The surface that the nanobody covers on its target, a restriction endonuclease domain-containing protein from an unclassified member of the Cyanobacteriota, is formed by β-strands, an adjoining helix and nearby loops.

Target sequence: MIPENLLNQAARWGFRYEVDKCGMTSIYSNNPDDRWKLELVSDRWILKINEIPQINFVSTEALQFLERQWLQNKTNNSGETDTE

Starting nanobody: QVQLVETGGGLVQPGGSLRLSCTASGFTVSDRIITWYRQAPGKQRELVAVIIGFLDKANYTDSVRGRFTISRDNTKNMVYLQMNSLKPEDTAVYYCNVNFRGSWGQGTQVTVSS

This is the structural model for those sequences.
């Protein structure tokens, strides 16, 4: 199953997601300087930069990626989420 | 502050090998996503390889798959690009990047020529 749990957890970490009319699901960075997004295609989450696919994840890997991004924002603790 | 420095480029004959290094400071490579890009004269910068340090997962653009290998050394906080069976079309300036930042270093020149 496409995990509602993954989307719920992403929202709890503060990531925004969208589901379009065709069911295409995207999760976006919450750091304005980051250009990544995750896009669900079939059963894989494709990590994209400027619409160019970089790597694909299974659901557990996508969750680990999101958790890592959330932790990095937390350790910066500036509130502006600047990773530079 | 986050910084990446590319080294290891040079002139090599077709069929040769080079190993590029990306030295990181201000962050830990095992916690981040590191990418290699390249830009040939008159062309757009293109993805070459990516490593997800915390997942031990890598991917490559099709033109280098099977010839190039991305790896990391966590004790030295470095990422490598091993380039084998080099071809003239691999001639470019090679850049490493972290977490898909918009800023770039100076890169390292690789020239494959007889």
């Amino acid at each position: 199953m496409i995990p509602e749990n993954l989307l719920n957890q992403a929202a709890r970490w503060g990531f925004r997601y969208e589901v379009d009319k065709c069911g295409m699901t995207s999760i976006y960075s919450n750091n304005p300087d980051d250009r990544w997004k995750l896009e669900l295609v079939s059963d894989r989450w494709i990590l994209k930069i400027n619409e160019i696919p970089q790597i694909n994840f299974v659901s557990t890997e996508a969750l680990q990626f999101l958790e890592r991004q959330w932790l990095q924002n937390k350790t910066n603790n500036s509130g502006e989420t600047d990773t530079e | 502050q986050v910084q990446l420095v590319e080294t290891g480029g040079g002139l090599v004959q077709p069929g040769g090998s080079l190993r590029l290094s990306c030295t990181a400071s201000g962050f830990t490579v095992s916690d981040r996503i590191i990418t290699w890009y390249r830009q040939a004269p008159g062309k757009q910068r293109e993805l070459v390889a990516v490593i997800i340090g915390f997942l031990d997962k890598a991917n490559y653009t099709d033109s280098v798959r099977g010839r190039f290998t991305i790896s990391r050394d966590n004790t030295k906080n470095m990422v490598y690009l091993q380039m084998n069976s080099l071809k003239p079309e691999d001639t470019a300036v090679y850049y490493c990047n972290v977490n898909f930042r918009g800023s770039w270093g100076q890169g390292t020149q690789v020239t494959v020529s007889s």

The target's strands supply W36, L47, I49 and P53 to F57. Its helix presents F65 among polar residues running from E61 to N76, and its loops add N31, D33, D34, R35 and N50. Numbering is sequential along each chain and follows no antibody scheme. Each mutant was made from the best design so far, called the parent. All structures and outcomes were computed, and none has been checked by experiment.

## I33N/I52Q/F54Y/L55Y

The first mutant made four hydrophobic residues in CDR1 and CDR2 more polar. Their original contacts were unknown, because the starting nanobody could not be placed reliably on the target. The substitutions reduced predicted affinity, and the parent was kept. The mutant's position was also uncertain, so no contact explained the decline.

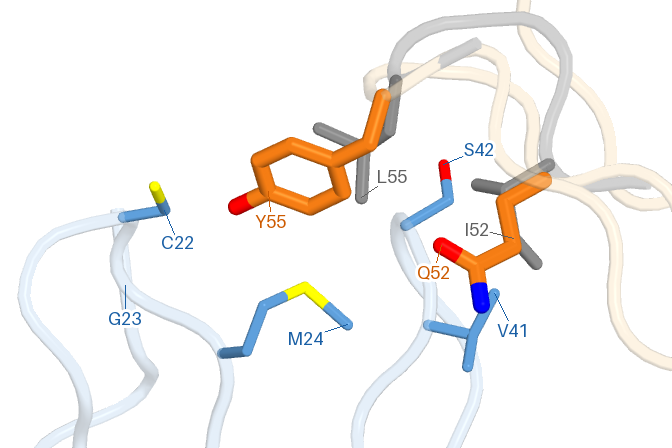
Binder edits L55Y and I52Q near target C22, M24, V41 and S42, with the parent laid onto the mutant's pose, old side chains in gray, new ones in orange and target residues in blue. Only one of the repeated predictions is pictured each time, with dashes for its possible hydrogen bonds; the text follows the consensus of the predictions, so the two can differ.

## F54Y/K57L

F54Y was next paired with K57L, which removed a positive charge from CDR2, again with no known contacts to start from. Modelled binding held steady, and neither edit was retained. There was still no dependable complex to interpret.

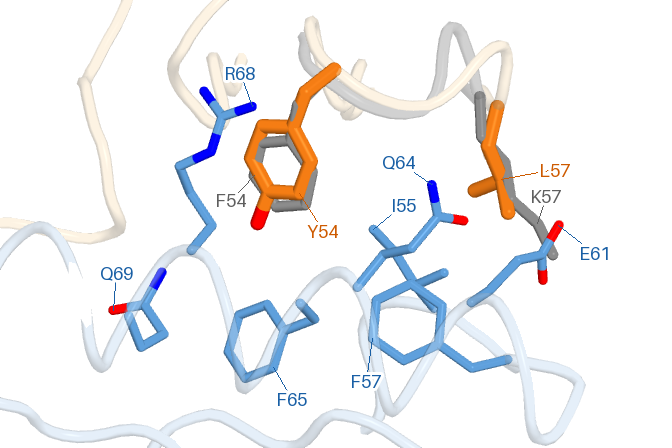
Binder edits K57L and F54Y beside target I55, F57, E61, F65 and R68.

## N59S/F100M

N59S shortened a polar side chain in CDR2, and F100M exchanged a rigid ring in CDR3 for a flexible chain. Neither original residue had an identifiable partner. The pair was expected to raise affinity, and this mutant became the parent.

The nanobody now took up a well-defined position, with its S59 against target I55 and its M100 against target I49 and N50. Methionine may have adapted to this surface more readily than phenylalanine, although the contributions of the two edits could not be separated.

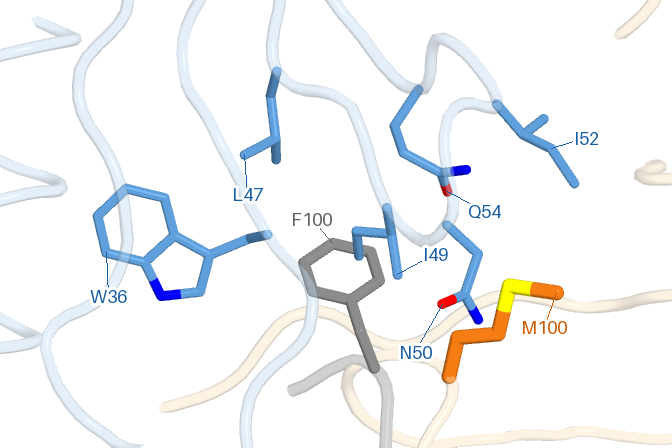
Binder edit F100M among target W36, L47, I49 and N50.

## F54Y

F54Y alone added a hydroxyl to the CDR2 ring that lay against F65 and R68 of the target helix. With tyrosine in place, predicted binding was stronger than for the parent, and the edit was carried forward.

The ring kept the same partners, and elsewhere binder R32 gained a salt bridge to target D82. Tyrosine plausibly suited a site that was part aromatic and part charged, since it preserves ring packing while offering a polar tip.

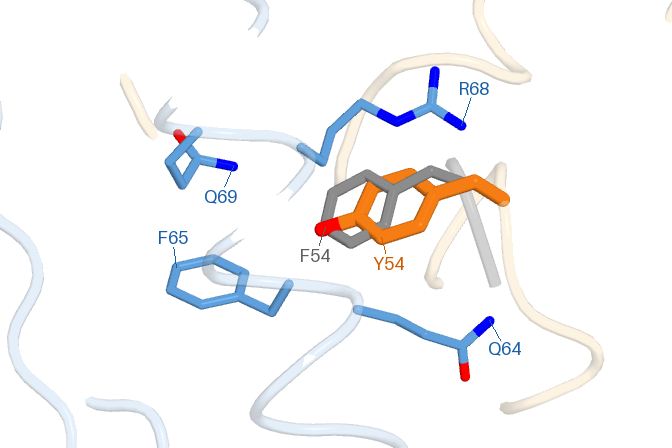
Binder edit F54Y against target Q64, F65, R68 and Q69.

## Y54L/A58S

Y54L replaced that ring on target F65 and R68 with an aliphatic side chain, while A58S altered a CDR2 residue that grazed target I55. The substitutions sharply reduced computed affinity and were discarded.

The nanobody no longer had a reliable placement. Both phenylalanine and tyrosine had supported one, so the loss of a flat aromatic face was the likelier cause, though A58S may have contributed.

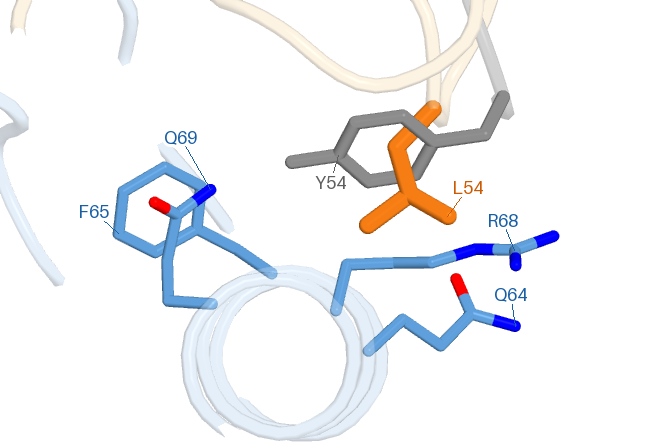
Binder edit Y54L with target Q64, F65, R68 and Q69.

## Y54F/N99D

Y54F removed only the hydroxyl from the ring on target F65 and R68, and N99D put a charge on a CDR3 residue that brushed target I49. Modelled binding dropped, so the parent stood.

Binder F54 retained the ring's partners and D99 lightly touched target Q72, but the salt bridge from binder R32 to target D82 disappeared. This mirrored the single F54Y edit, suggesting that the missing hydroxyl accounted for at least part of the loss.

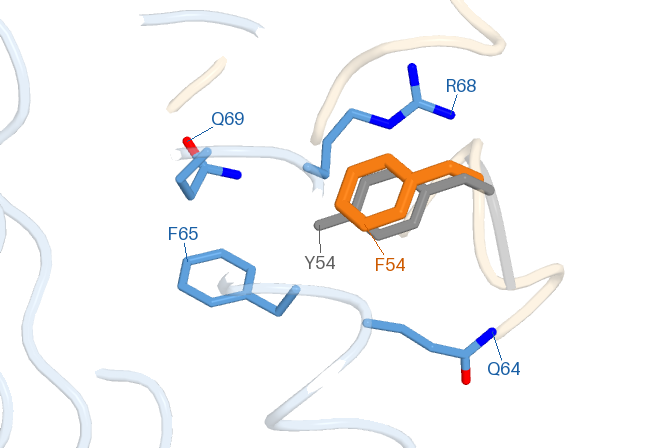
Binder edit Y54F beside target Q64, F65, R68 and Q69.

## D31S/L55F/K57T/R101G

These edits spanned all three CDRs. Binder D31 and R101 had formed salt bridges with target R68 and D34, respectively, and binder L55 had rested on target F57, E61 and Q64. Binder K57 had lain across target I55 and F57, pairing with E61 and hydrogen bonding to the backbone of N56. The combination was expected to lower affinity greatly and was not kept.

No trustworthy complex remained. Removing so much complementary charge and packing at once probably undid the interface, but no single edit could be blamed.

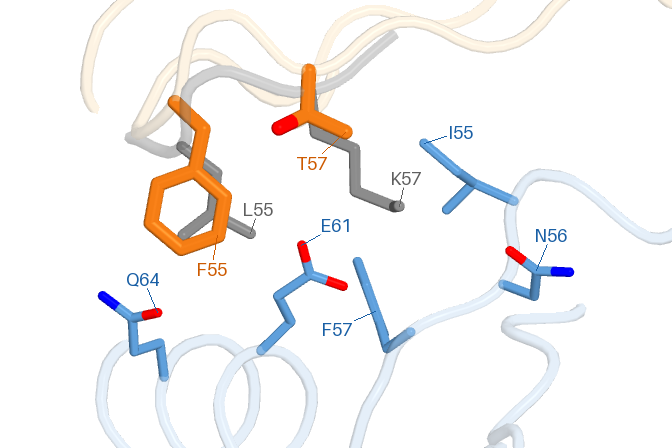
Binder edits L55F and K57T near target I55, N56, F57, E61 and Q64, with the mutant laid onto the parent's pose.

## D31W/I33V

In CDR1, D31W replaced the acid paired with target R68, and I33V trimmed a side chain resting on target F65. With both in place, computed binding was stronger than for the parent, which this mutant replaced.

The nanobody shifted. Its W31 lay against target R68, D82 and E84 and made a backbone hydrogen bond to Q72, while its V33 stayed on target F65. Binder L47 and V50 reached target I49, and binder S59 bonded to the backbone of target Q54 as binder T35 lost its bond to that residue. A broad indole can stack against arginine, and this, with the new packing on the strands, may have outweighed the lost salt bridge.

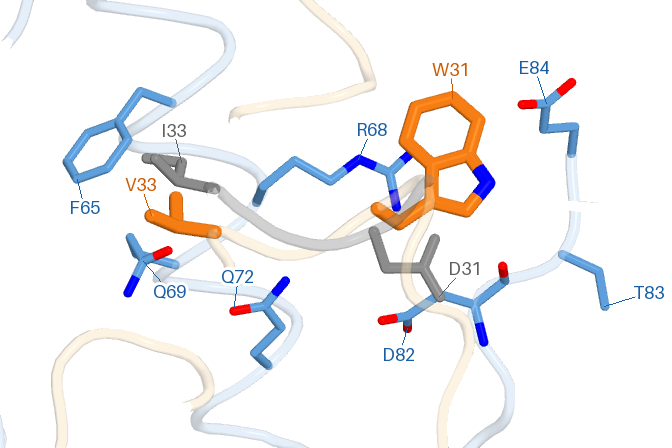
Binder edits D31W and I33V among target F65, R68, Q72, D82 and E84.

## T35M/R101D

T35M enlarged a CDR1 residue at the fringe of target I49. R101D reversed the charge of a CDR3 residue that touched target D33, paired with D34 and hydrogen bonded to N73. The substitutions greatly reduced predicted affinity and were dropped.

Binder M35 did pack against target I49, but binder D101 kept only the contact with target D33. Hydrogen bonds from binder N99 to target Q72 and from binder M100 to target R35 were also lost. An acid facing this acidic loop was probably repelled, disturbing its neighbours in CDR3.

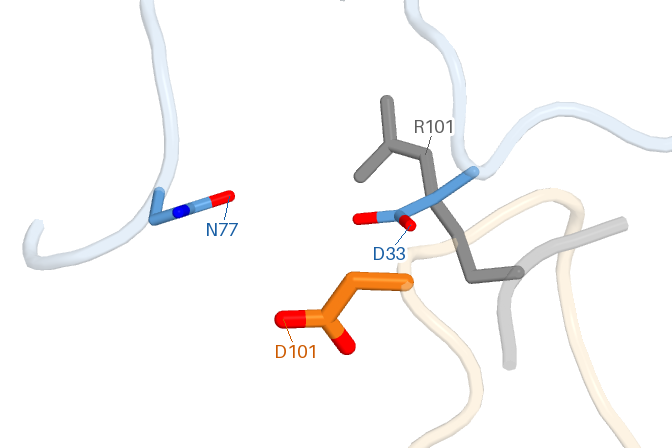
Binder edit R101D near target D33 and N77, with the parent laid onto the mutant's pose.

## L55H

L55H placed an imidazole where the CDR2 leucine had met target F57, E61 and Q64. Modelled binding fell steeply, and leucine was retained.

The mutant could not be positioned with any certainty. As the only edit, L55H accounted for the loss, most likely because a polar, planar ring was a poor replacement for an aliphatic chain against target F57.

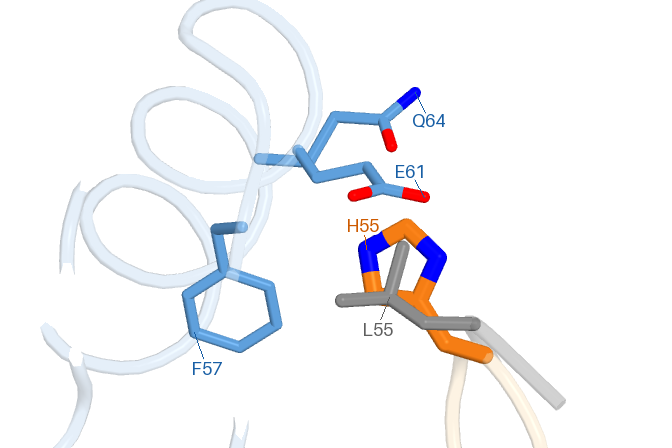
Binder edit L55H with target F57, E61 and Q64.

## S30D/T35S/G102S

These edits lay at the margins of the interface. Binder S30 had no lasting contact, T35 grazed target I49, and binder G102 skimmed target D33 and R35. Together they were expected to lower affinity, and the parent was unchanged.

Binder S102 gained a hydrogen bond to target D33, while binder D30 and S35 had no stable partners. The contacts gave no clear reason for the decline.

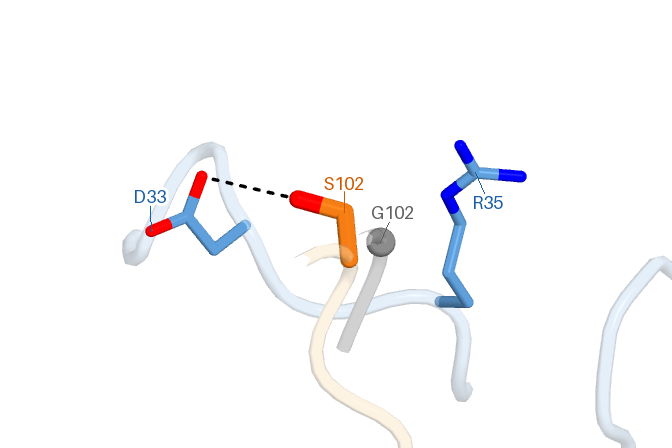
Binder edit G102S beside target D33 and R35.

## T28S/V50I/R101L/G102L

Before these edits, binder T28 had touched target D82, and binder V50 had sat on target I49, Q54 and I55. In CDR3, R101 had engaged target D33, D34 and N73, with binder G102 just reaching the same loop. With all four replaced, predicted binding was far weaker than for the parent, which was kept.

The nanobody's position became uncertain. Adjacent leucines probably suited the charged loop poorly, and neither could replace the salt bridge, although crowding at binder position 50 was also possible.

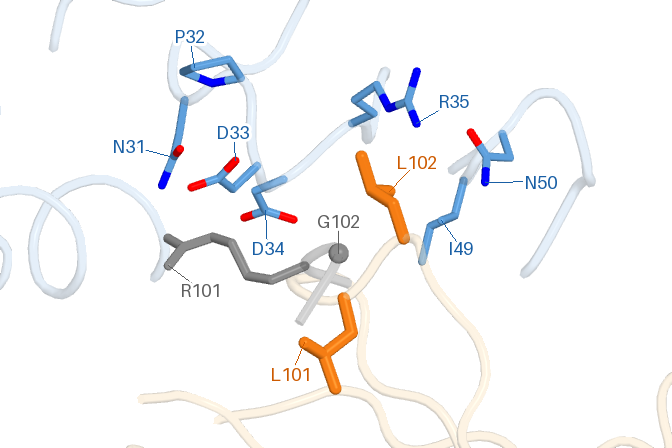
Binder edits R101L and G102L near target N31, D33, D34 and R35.

## W31L/I52L/N99Q

W31L removed the indole lying on target R68, D82 and E84, I52L reshaped a side chain on target I55 and F57, and N99Q lengthened the amide bonded to target Q72. The substitutions reduced computed affinity and were not adopted.

In a shifted complex, binder L31 only brushed target R68 and Q72, L52 kept its partners, and binder Q99 reached target I49 and Q69. Other contacts formed, but binder L47 and V50 left target I49, and binder L55 left target F57. Poorer packing on both helix and strands may have explained the result.

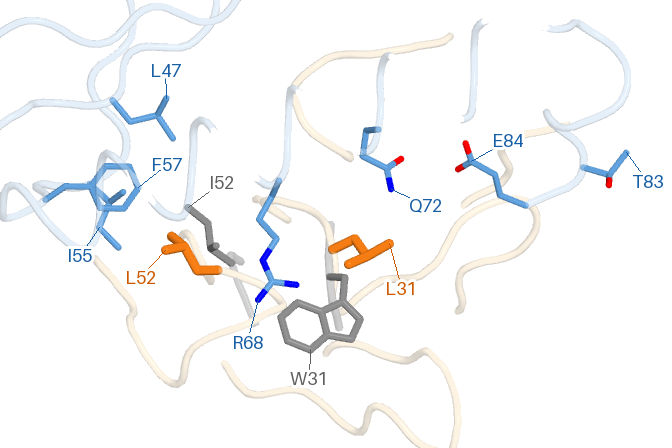
Binder edits W31L and I52L with target I55, F57, R68 and Q72.

## W31D/M100F

This mutant restored two starting residues. Binder W31 had covered target R68, D82 and E84, while binder M100 had nestled among target W36, L47, I49 and F65, its backbone bonded to that of R35. Modelled binding dropped, and the parent remained.

Binder D31 recovered its salt bridge to target R68, but F100 lacked the contacts with target L47 and R35, and binder R101 lost its hold on target D33 and D34. The rigid ring may have fitted the pocket less well and displaced its neighbour, though the absent indole could also have mattered.

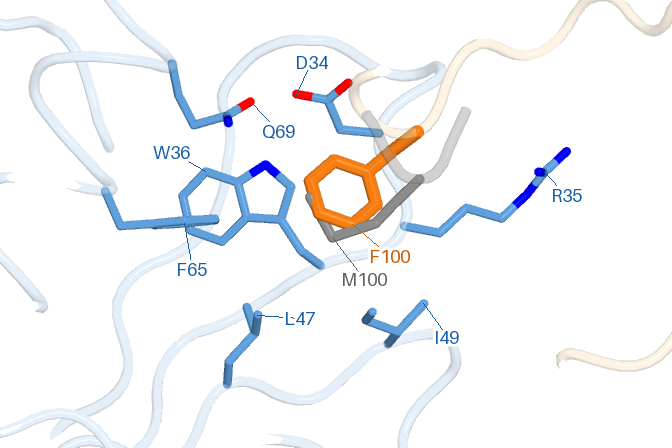
Binder edit M100F among target R35, W36, L47, I49 and F65.

## R32S/G53V/R101K

R32S removed an arginine that touched target Q72 and paired with D82, and G53V enlarged a CDR2 residue with no regular partner. R101K conserved the charge facing target D33, D34 and N73. The set was expected to raise affinity and was carried forward.

Binder K101 kept the arginine's interactions, and the backbone of binder G102 gained a hydrogen bond to target D33. Binder S32 and V53 made no persistent contacts, while L55 and K57 lost their packing on target Q64 and F57, respectively. A closer fit to the acidic loop might have driven the gain, but no edit was tested alone. The salt bridge to target D82 appeared dispensable.

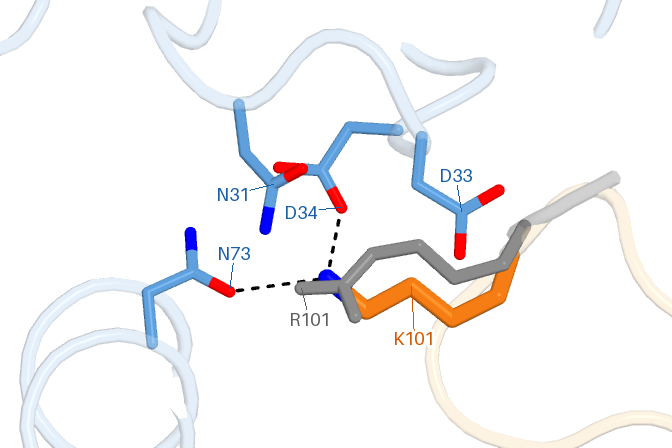
Binder edit R101K beside target N31, D33, D34 and N73.

## N99T

N99T put a β-branched residue in place of the CDR3 asparagine resting on target Q72. With threonine there, computed binding was much weaker than for the parent, and asparagine stayed.

Binder T99 made only glancing contact with target D34, W36, Q69 and Q72. Binder M100 lost its packing on target L47, and target D33 lost both its packing with binder K101 and its backbone bond to binder G102. Asparagine therefore seemed to help hold CDR3 in shape, consistent with the predicted declines of the mutants carrying aspartate or glutamine here.

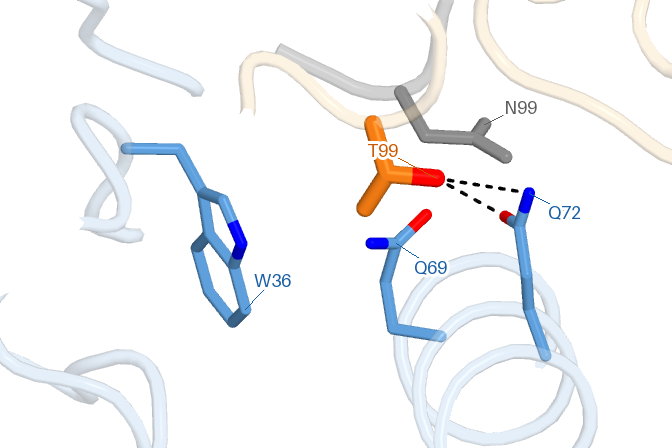
Binder edit N99T with target W36, Q69 and Q72.

## T28K/S30R/A58M/S59N

T28K and S30R added positive charge at CDR1 positions that had no lasting contact in the parent. A58M enlarged a residue grazing target I55, and S59N reverted a serine that lay on target Q54 and I55 and bonded to the Q54 backbone. The substitutions enhanced predicted affinity and were retained.

Binder N59 kept the backbone bond and added a hydrogen bond to target Q54, while leaving I55. Binder K28 and R30 had no stable partners, and M58 remained marginal. The new bond was a plausible cause, as was longer-range attraction to the target's acidic tail.

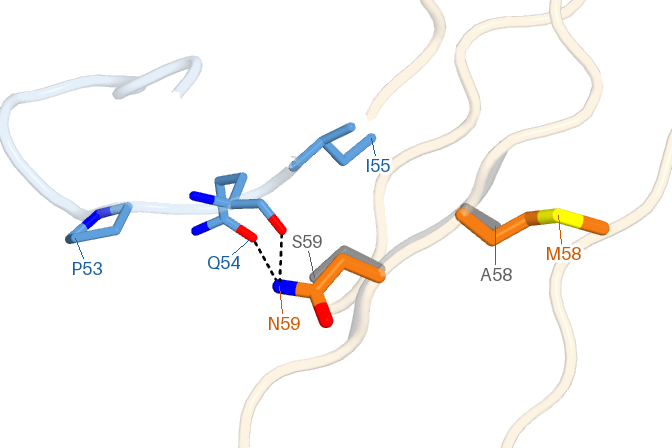
Binder edits S59N and A58M near target P53, Q54 and I55.

## The resulting design and the target's preferences

That mutant was the best design overall, with a confidently modelled interface and far stronger predicted binding than the start. It carried T28K/S30R/D31W/R32S/I33V/G53V/F54Y/A58M/F100M/R101K, position 59 having returned to asparagine.

Final nanobody: QVQLVETGGGLVQPGGSLRLSCTASGFKVRWSVITWYRQAPGKQRELVAVIIVYLDKMNYTDSVRGRFTISRDNTKNMVYLQMNSLKPEDTAVYYCNVNMKGSWGQGTQVTVSS

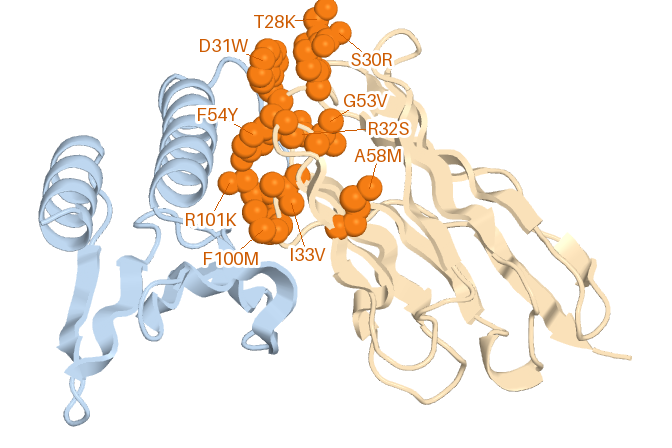
The whole final complex, with the target in pale blue, the binder in pale orange and the side chains that differ from the start as orange spheres.

Along the target helix, the predictions favored aromatic binder residues: tyrosine at 54 against F65 and R68 and, less certainly, tryptophan at 31 against R68. Over the strands they favored an aliphatic surface made of binder L47, V50, I52 and L55, of which only position 55 was tested alone. Polar contacts bordered this patch, with binder K57 paired to target E61, binder N59 bonded to target Q54, and binder Y37 bonded to target N50. In CDR3 they favored asparagine at 99 against target Q72, flexible methionine at 100 in the hydrophobic pocket, a positive charge at 101 facing target D34, and probably glycine at 102, whose backbone met target D33.

The predictions argued most directly against histidine at binder position 55 and threonine at 99. Mutants with several edits also counted against removing the ring at 54 and against an acidic or uncharged residue at 101.